User: The target is the 8.4 kDa cro protein: MTSIAPPLPDASATTIEALIQDCGGVSVVARALKLSRQSVWEWLERGRLPWSELDGRTQYAPVLAGMQRELSLSVDDIRRIGLTI
The starting antibody Fv, numbered sequentially along its heavy (HC) and light (LC) chains, is: VH: QVQLQESGPGLVKPSETLSLTCTVSGYSISSVGAWGWIRQPPGKGLEWIGSIFAFGPTLYNPSLKTRVTISVDTSKNQFSLKLSSVTAADTAVYYCARIGGLDEDPEDGDSPAIDIWGQGTMVTVSS VL: QSALTQPPSASGSPGQSVTISCTGTSSDVGGYEYVSWYQQHPGKAPKLMIYEDSKRASGVPDRFSGSKSGNTASLTVSGLQAEDEADYYCSSEGSSVPIVFGGGTKLTVL

Here is the predicted structure of the unmutated complex.
Amino acid sequence: MTSIAPPLPDASATTIEALIQDCGGVSVVARALKLSRQSVWEWLERGRLPWSELDGRTQYAPVLAGMQRELSLSVDDIRRIGLTI
Amino acid sequence: QVQLQESGPGLVKPSETLSLTCTVSGYSISSVGAWGWIRQPPGKGLEWIGSIFAFGPTLYNPSLKTRVTISVDTSKNQFSLKLSSVTAADTAVYYCARIGGLDEDPEDGDSPAIDIWGQGTMVTVSS
Amino acid sequence: QSALTQPPSASGSPGQSVTISCTGTSSDVGGYEYVSWYQQHPGKAPKLMIYEDSKRASGVPDRFSGSKSGNTASLTVSGLQAEDEADYYCSSEGSSVPIVFGGGTKLTVL
Repeated sequence: MTSIAPPLPDASATTIEALIQDCGGVSVVARALKLSRQSVWEWLERGRLPWSELDGRTQYAPVLAGMQRELSLSVDDIRRIGLTI
Repeated sequence: QVQLQESGPGLVKPSETLSLTCTVSGYSISSVGAWGWIRQPPGKGLEWIGSIFAFGPTLYNPSLKTRVTISVDTSKNQFSLKLSSVTAADTAVYYCARIGGLDEDPEDGDSPAIDIWGQGTMVTVSS
Repeated sequence: QSALTQPPSASGSPGQSVTISCTGTSSDVGGYEYVSWYQQHPGKAPKLMIYEDSKRASGVPDRFSGSKSGNTASLTVSGLQAEDEADYYCSSEGSSVPIVFGGGTKLTVL
């Protein structure tokens, strides 16, 4: 029997704060990505990943996708958090 | 060396669709980067129209979003602009551009700068 | 319409310094968003001069410098030369878009 899980939130409903918390919080994420806590905190303030993640200079979203505990956002969903499409 | 060149009709009738192509040479358009369009009405300032990202969505200026489409043809190493229902207010020099950071350092990765510009092409909307 | 405010004009004599301001809000210029500066000579495409508030683009002379304090970014051109006469635009991230331009400043070298 597969349990009926709550509907997964889409990228327009999920915030960076919710994702980072689900990944273990600012310090855990910063360590995993080899970034300062300040850099991750700036994502929270902006409400999105940096533009480098969209143009391909960085690959943070694949790592974050693997760190989710309760969420199941795709890499593309994570990249789109906070953007007006 | 990376170069961008705009092409397309210089004269468009009101209510029709403005269509421009940017040809990229010296760099693969499907590689790291973002590609965009900027316009400048005669004697006026610069306005960002929209951008397409290698690993992200296409984003548009909200003031133009209902009328604008940006697309990519990777086989020709080109990206394009279509702007529908044009009026005299759309008369401008149109630039294609590469948008992105100048560093690969993750700490500097949030820098939305335009480092490469095309030469620009004048488009006049007139009956 | 621009969300970034620049003076419409600025001027200086050869050898002097001039500063062009770019004023936004605490949510753009005063926040975590970087400011860039572009130079545009008549009939030419703009050229990137400064990115990330204060970093010079490749080939830009060190007499061009950028800084930011509060909600205001500044471009300072020292040792003014005749070829510095141009239009200058600042840009920053907008609320949900990657690039918003200032209205531009015409710099005249007297």

Model: All structures and binding outcomes here are computed, not measured.

User: What does the first trial, HC Val32Pro, HC Ala54His and LC Ser96Gly, do?

Model: Predicted binding is much stronger, making this the running best. In CDR-H2, HC Ala54 only grazes the target, whereas histidine hydrogen-bonds to the target's Leu54 backbone and packs against its Asp55. HC Pro32 loosens contact with target Gly56 and Arg57, and LC Gly96 makes no steady contact. Histidine plausibly helps, but the pose also shifts, so credit stays shared.

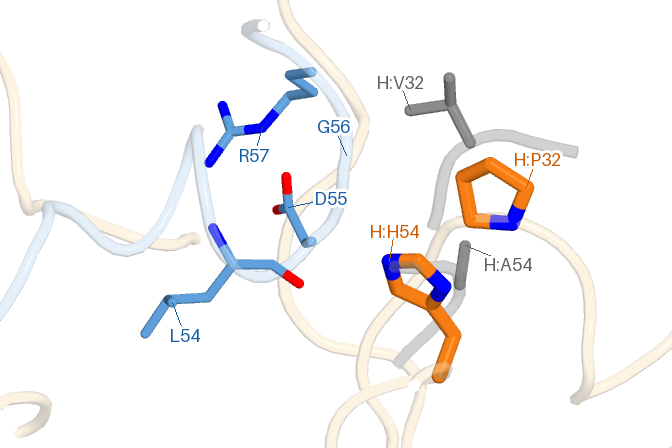
HC Ala54His and HC Val32Pro by target Leu54, Asp55, Gly56 and Arg57, with old side chains gray, new ones orange and the target blue. Only one of the repeated predictions is pictured each time, with dashes for its possible hydrogen bonds; the text counts only contacts that most of the models share.

User: Next, HC Phe55Trp, HC Leu59Ser, HC Asp103Lys and LC Tyr32Lys?

Model: Predicted affinity decreases sharply, and no reliable pose emerges. In the running best, HC Phe55 lies against target Leu54, Arg79 and Arg80, and HC Leu59 against target Arg48, Trp51 and Leu83. Tryptophan may crowd the first site, while serine offers the second little hydrophobic surface.

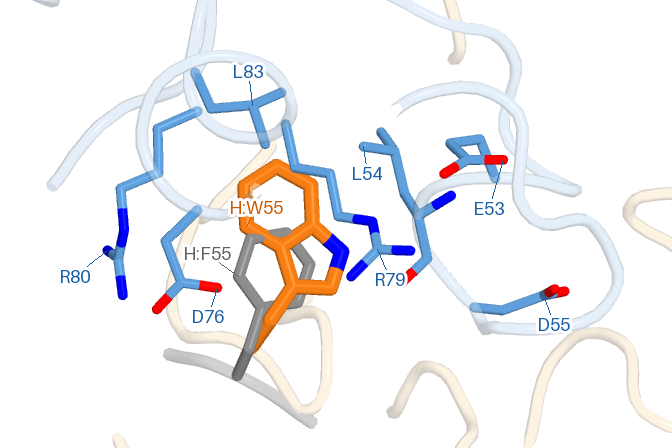
HC Phe55Trp, overlaid on the earlier pose, near target Leu54, Arg79 and Arg80.

User: And HC Pro57Ala, HC Gly100Thr, HC Gly101Ser and LC Gly94Ala?

Model: Predicted binding is improved, and all four carry forward into the running best. In CDR-H3, HC Thr100 gains a hydrogen bond to target Asp55. HC Ser101 keeps glycine's backbone bond there, adds bonds to target Asp55 and Arg57, and packs against target Ser52. Small hydroxyl side chains seem suited to this charged patch, though neither is tested alone. HC Ala57 retains target Leu83 but releases its Arg80; LC Ala94 makes no lasting contact.

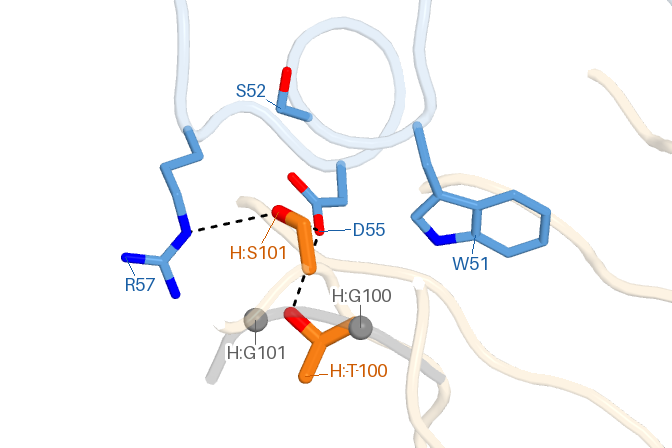
HC Gly101Ser and HC Gly100Thr near target Ser52, Asp55 and Arg57, with the old binder overlaid on the new pose.

User: What about HC Ser31Asp, HC His54Ser, HC Leu59Val and LC Pro98Asn?

Model: That brings a large predicted loss. HC Ser54 bonds to the target's Asp55 backbone instead of its Leu54, without histidine's packing. The shorter HC Val59 keeps target Leu83 but loses its Arg48, so reduced CDR-H2 packing may be responsible. The other two positions have little or no contact.

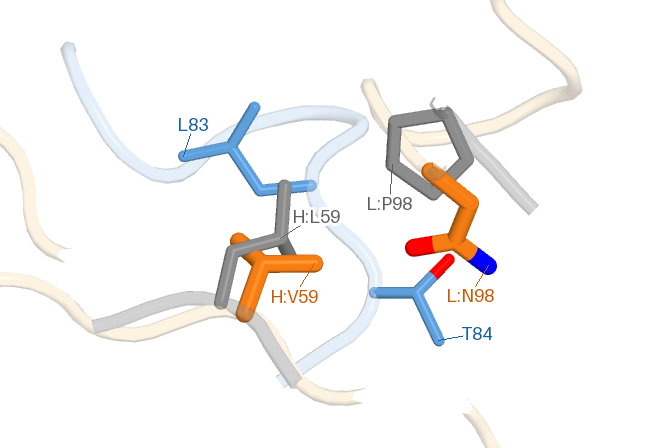
HC Leu59Val and LC Pro98Asn near target Leu83 and Thr84, with the old binder overlaid on the new pose.

User: How do HC Gly33Ala, HC Ala34Pro, HC Phe55Leu and HC Tyr60His fare?

Model: Predicted binding is far weaker. CDR-H1 loses the backbone bond from HC Gly33 to target Asp55, and HC Ala34's contact with target Trp51. HC Leu55 keeps a backbone bond to target Arg80 but trades the ring's broad packing for target Asp76 alone. HC His60 lets go of target Thr84.

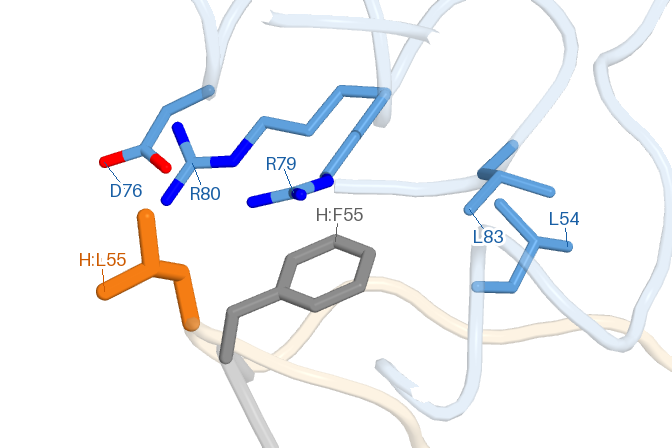
HC Phe55Leu near target Leu54, Asp76, Arg79, Arg80 and Leu83.

User: Suppose we take HC Phe53Ile, HC Pro106Met and LC Glu33His?

Model: The set is predicted to be very harmful. HC Ile53 still meets target Trp51 and Leu54 but misses its Leu83, which phenylalanine reaches. HC Met106 loses target Thr58. LC His33 removes a like-charge pairing with target Glu42, but also the salt bridge to target Arg46.

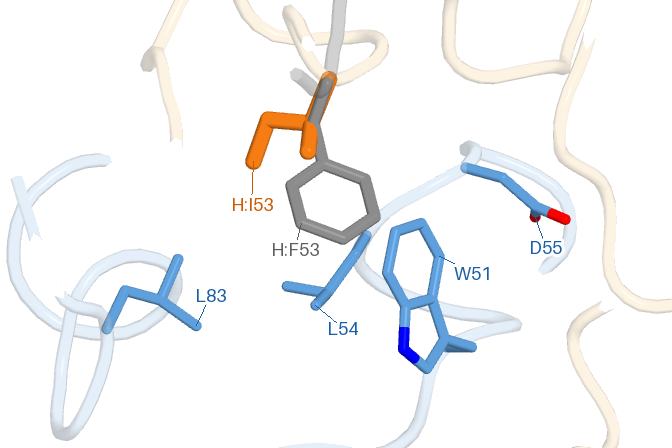
HC Phe53Ile near target Trp51, Leu54 and Leu83.

User: Then HC His54Val, HC Pro112Gly and LC Pro98Glu?

Model: Predicted binding is greatly reduced. HC Val54 packs against target Asp55, but its nonpolar side chain cannot bond to the target's Leu54 backbone. HC Gly112 gives up most of proline's contact with target Trp51. A new bond from LC Glu98 to target Thr84 apparently cannot compensate.

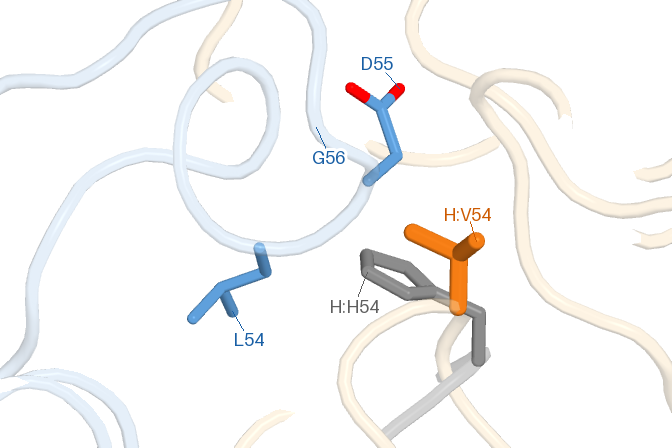
HC His54Val near target Leu54, Asp55 and Gly56.

User: What happens with HC Pro32Gly, HC Leu59Val and LC Tyr32Arg?

Model: Predicted affinity decreases markedly. In CDR-L1, arginine forms a salt bridge with target Glu42, but tyrosine's contact with target Gln38 disappears, as does the neighbouring bridge from LC Glu33 to target Arg46. HC Val59 exchanges target Arg48 and Leu83 for Trp51, while HC Gly32 remains peripheral. Gaining one charge pair can coincide with losing another.

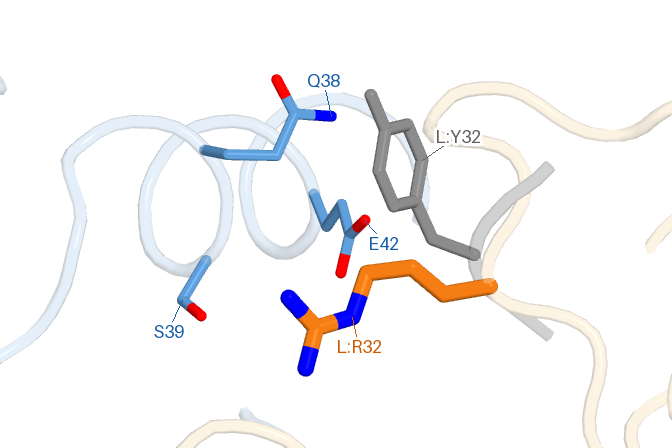
LC Tyr32Arg near target Gln38, Ser39 and Glu42.

User: And HC Phe53Ile with HC Tyr60Phe and LC Tyr32Ser?

Model: The predicted loss is large. HC Ile53 again falls short of target Leu83. LC Ser32 hydrogen-bonds to target Glu42 but lacks the ring's packing. HC Phe60 preserves contact with target Thr84, making the other two mutations likelier causes.

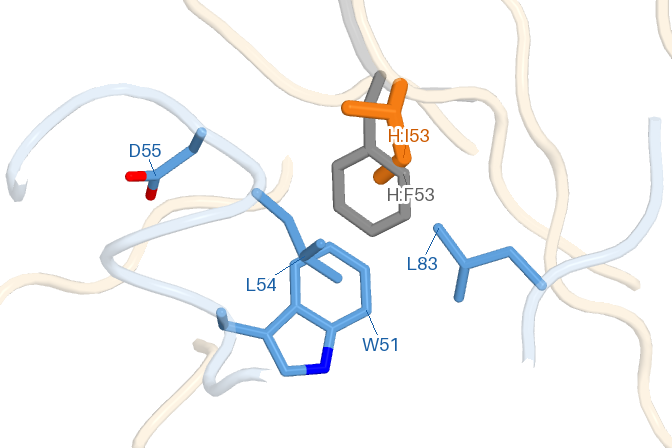
HC Phe53Ile beside target Trp51, Leu54, Asp55 and Leu83.

User: How about HC Phe53Leu, HC Phe55Leu, HC Ser101Pro and LC Glu93Lys?

Model: Predicted binding is much weaker, with the pose too uncertain to read. Two CDR-H2 rings are removed, and proline lacks the hydroxyl and backbone NH available to HC Ser101. LC Lys93 would put positive charge where glutamate pairs with target Arg46.

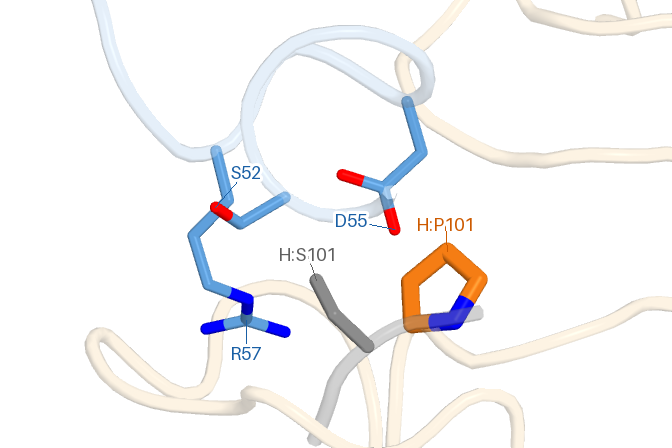
HC Ser101Pro, overlaid on the earlier pose, near target Ser52, Asp55 and Arg57.

User: What of HC Pro32Tyr, HC Ala34Trp, HC Gly109Trp and HC Asp110Arg?

Model: These are predicted to be highly harmful, and their placement is uncertain. HC Asp110 in CDR-H3 forms salt bridges with target Arg46 and Arg48, which would probably repel arginine. Three bulky rings may also crowd the loops, notably where HC Ala34 meets target Trp51.

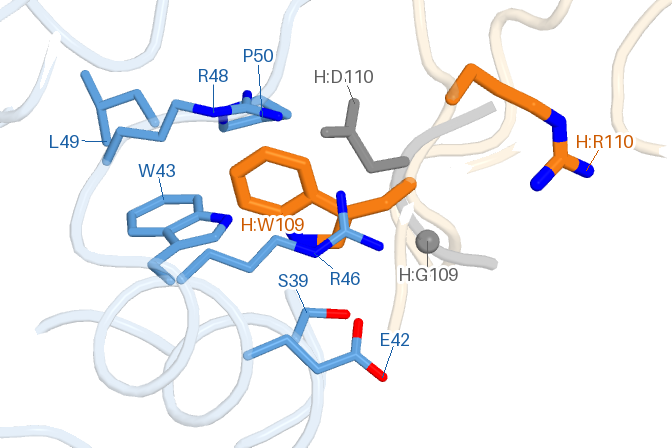
HC Gly109Trp and HC Asp110Arg near target Glu42, Arg46 and Arg48.

User: Now HC Phe55Arg, HC Thr58Val and LC Tyr32Met?

Model: Predicted binding is reduced substantially. HC Arg55 retains only target Arg79 from the ring's contacts, bringing like charges together. HC Val58 keeps the backbone pairing with target Thr84 but loses the hydroxyl's bond. LC Met32 holds neither target Gln38 nor Glu42.

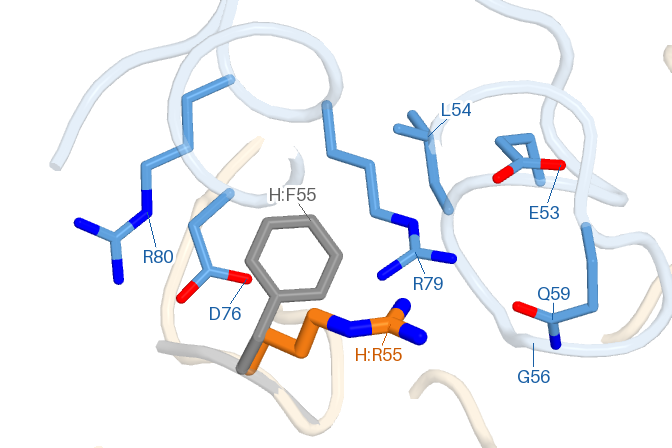
HC Phe55Arg near target Leu54, Arg79 and Arg80.

User: What follows from HC Ser51Leu, HC His54Ala, HC Phe55Tyr and HC Glu107Ser?

Model: Predicted affinity decreases greatly, and the pose moves. HC Ala54 loses histidine's contacts. HC Tyr55 bonds to the target's Leu54 backbone but leaves its Arg80 and Leu83. HC Ser107 still bonds to target Ser39, yet lacks glutamate's reach to target Leu35 and Ser36. HC Leu51 stays against target Trp51.

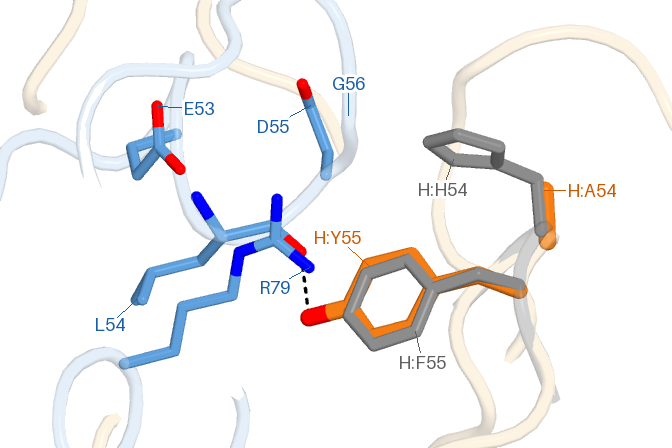
HC Phe55Tyr and HC His54Ala near target Leu54, Asp55 and Arg79, with the old binder overlaid on the new pose.

User: And HC Leu59Ser, HC Ser101Arg and LC Ile99Leu?

Model: A large predicted loss results, without a dependable pose. Arginine may be too big for HC Ser101's site and could repel target Arg57. HC Ser59 probably sacrifices packing against target Arg48 and Leu83. LC Ile99 only brushes target Trp51 to begin with.

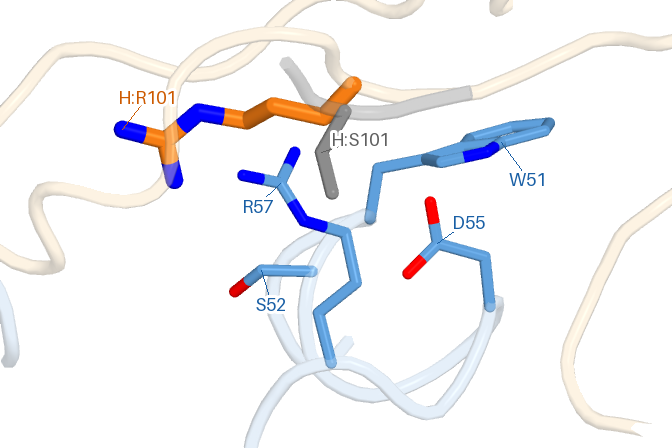
HC Ser101Arg near target Ser52, Asp55 and Arg57.

User: What about HC Ser101Phe, HC Asp103Gln, HC Glu107Ser and HC Asp110Tyr?

Model: Predicted binding is far weaker, and the model settles on no convincing pose. CDR-H3 loses three acidic side chains, including the partner of target Arg46 and Arg48. HC Phe101 also puts a bulky nonpolar ring where serine bonds to target Asp55 and Arg57.

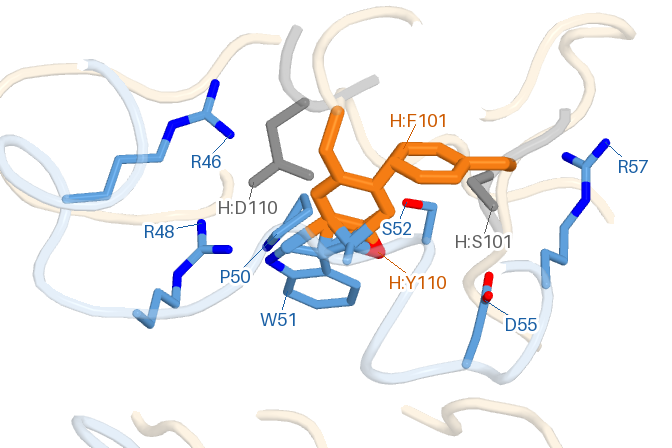
HC Asp110Tyr and HC Ser101Phe near target Arg46, Arg48, Asp55 and Arg57.

User: How do HC Ala57Pro, HC Thr100Gly, LC Tyr32Asp and LC Glu33Asn compare?

Model: Predicted binding is reduced. Restoring HC Pro57 adds packing against target Arg80 and Ile85, but restoring HC Gly100 removes the bond to target Asp55. LC Asp32 places negative charge beside target Glu42, and LC Asn33 replaces the salt bridge to target Arg46 with a hydrogen bond. These polar changes may outweigh the added packing.

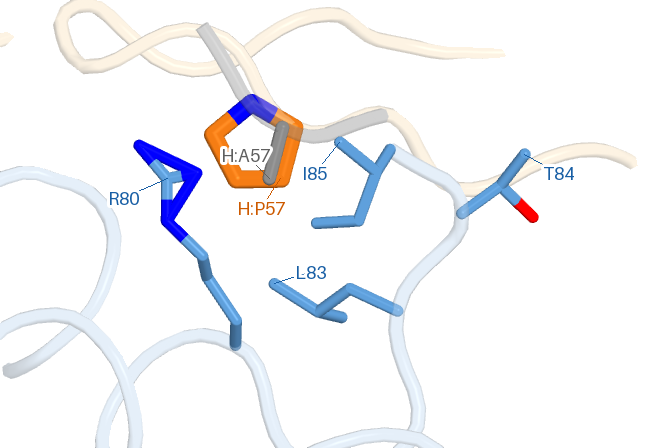
HC Ala57Pro near target Arg80, Leu83 and Ile85.

User: And HC His54Ser, HC Ser101Pro and LC Tyr32Gly?

Model: Predicted affinity decreases steeply. All three positions lose steady contact, giving up hydrogen bonds around target Leu54, Asp55 and Arg57 and packing against target Gln38 and Glu42.

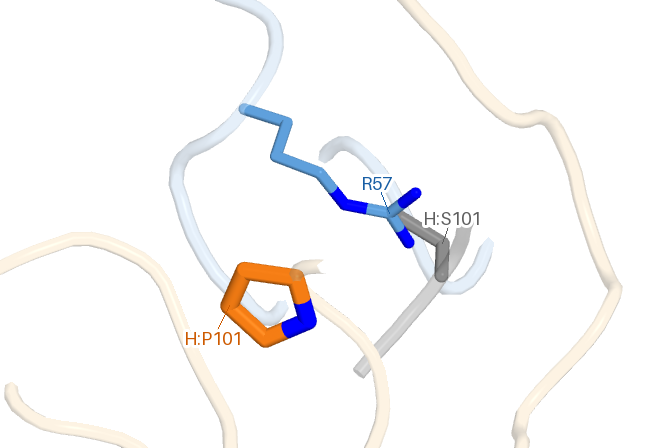
HC Ser101Pro near target Arg57, with the old binder overlaid on the new pose.

User: Which design is best overall?

Model: The third trial's design, which includes the first trial's mutations, has much stronger predicted binding than the start and a confidently modelled interface: VH: QVQLQESGPGLVKPSETLSLTCTVSGYSISSPGAWGWIRQPPGKGLEWIGSIFHFGATLYNPSLKTRVTISVDTSKNQFSLKLSSVTAADTAVYYCARITSLDEDPEDGDSPAIDIWGQGTMVTVSS VL: QSALTQPPSASGSPGQSVTISCTGTSSDVGGYEYVSWYQQHPGKAPKLMIYEDSKRASGVPDRFSGSKSGNTASLTVSGLQAEDEADYYCSSEASGVPIVFGGGTKLTVL

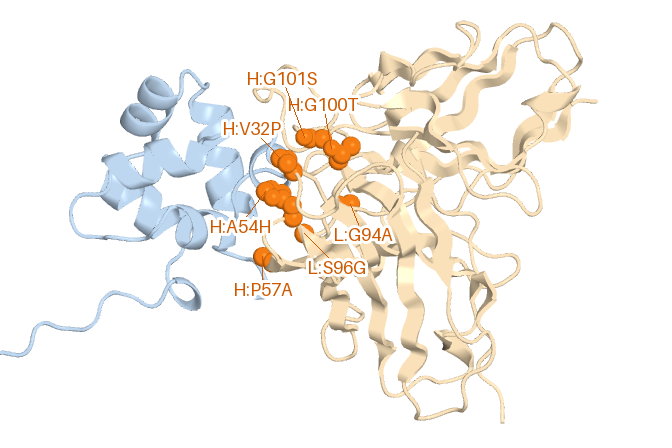
The whole final complex, with the target pale blue, the binder pale orange and side chains that differ from the start as orange spheres.

User: What does this target want from a binder?

Model: Every trial combines mutations, so individual preferences are inferences. The predictions favor phenylalanine at HC 53 and 55 and leucine at HC 59, together covering target Trp51, Leu54, Leu83 and nearby arginines. Around target Asp55, they favor HC His54, which both packs and hydrogen-bonds, and small hydroxyl side chains at HC 100 and 101. Acidic HC Asp110, LC Glu33 and LC Glu93 suit the target's Arg46 and Arg48 patch, HC Glu107 reaches its Ser36 and Ser39, and LC Tyr32 covers its Gln38 and Glu42.

The predictions argue against replacing those rings, shortening HC 54 or 59, putting proline or bulk at HC 101, and bringing positive charge toward the target's arginines.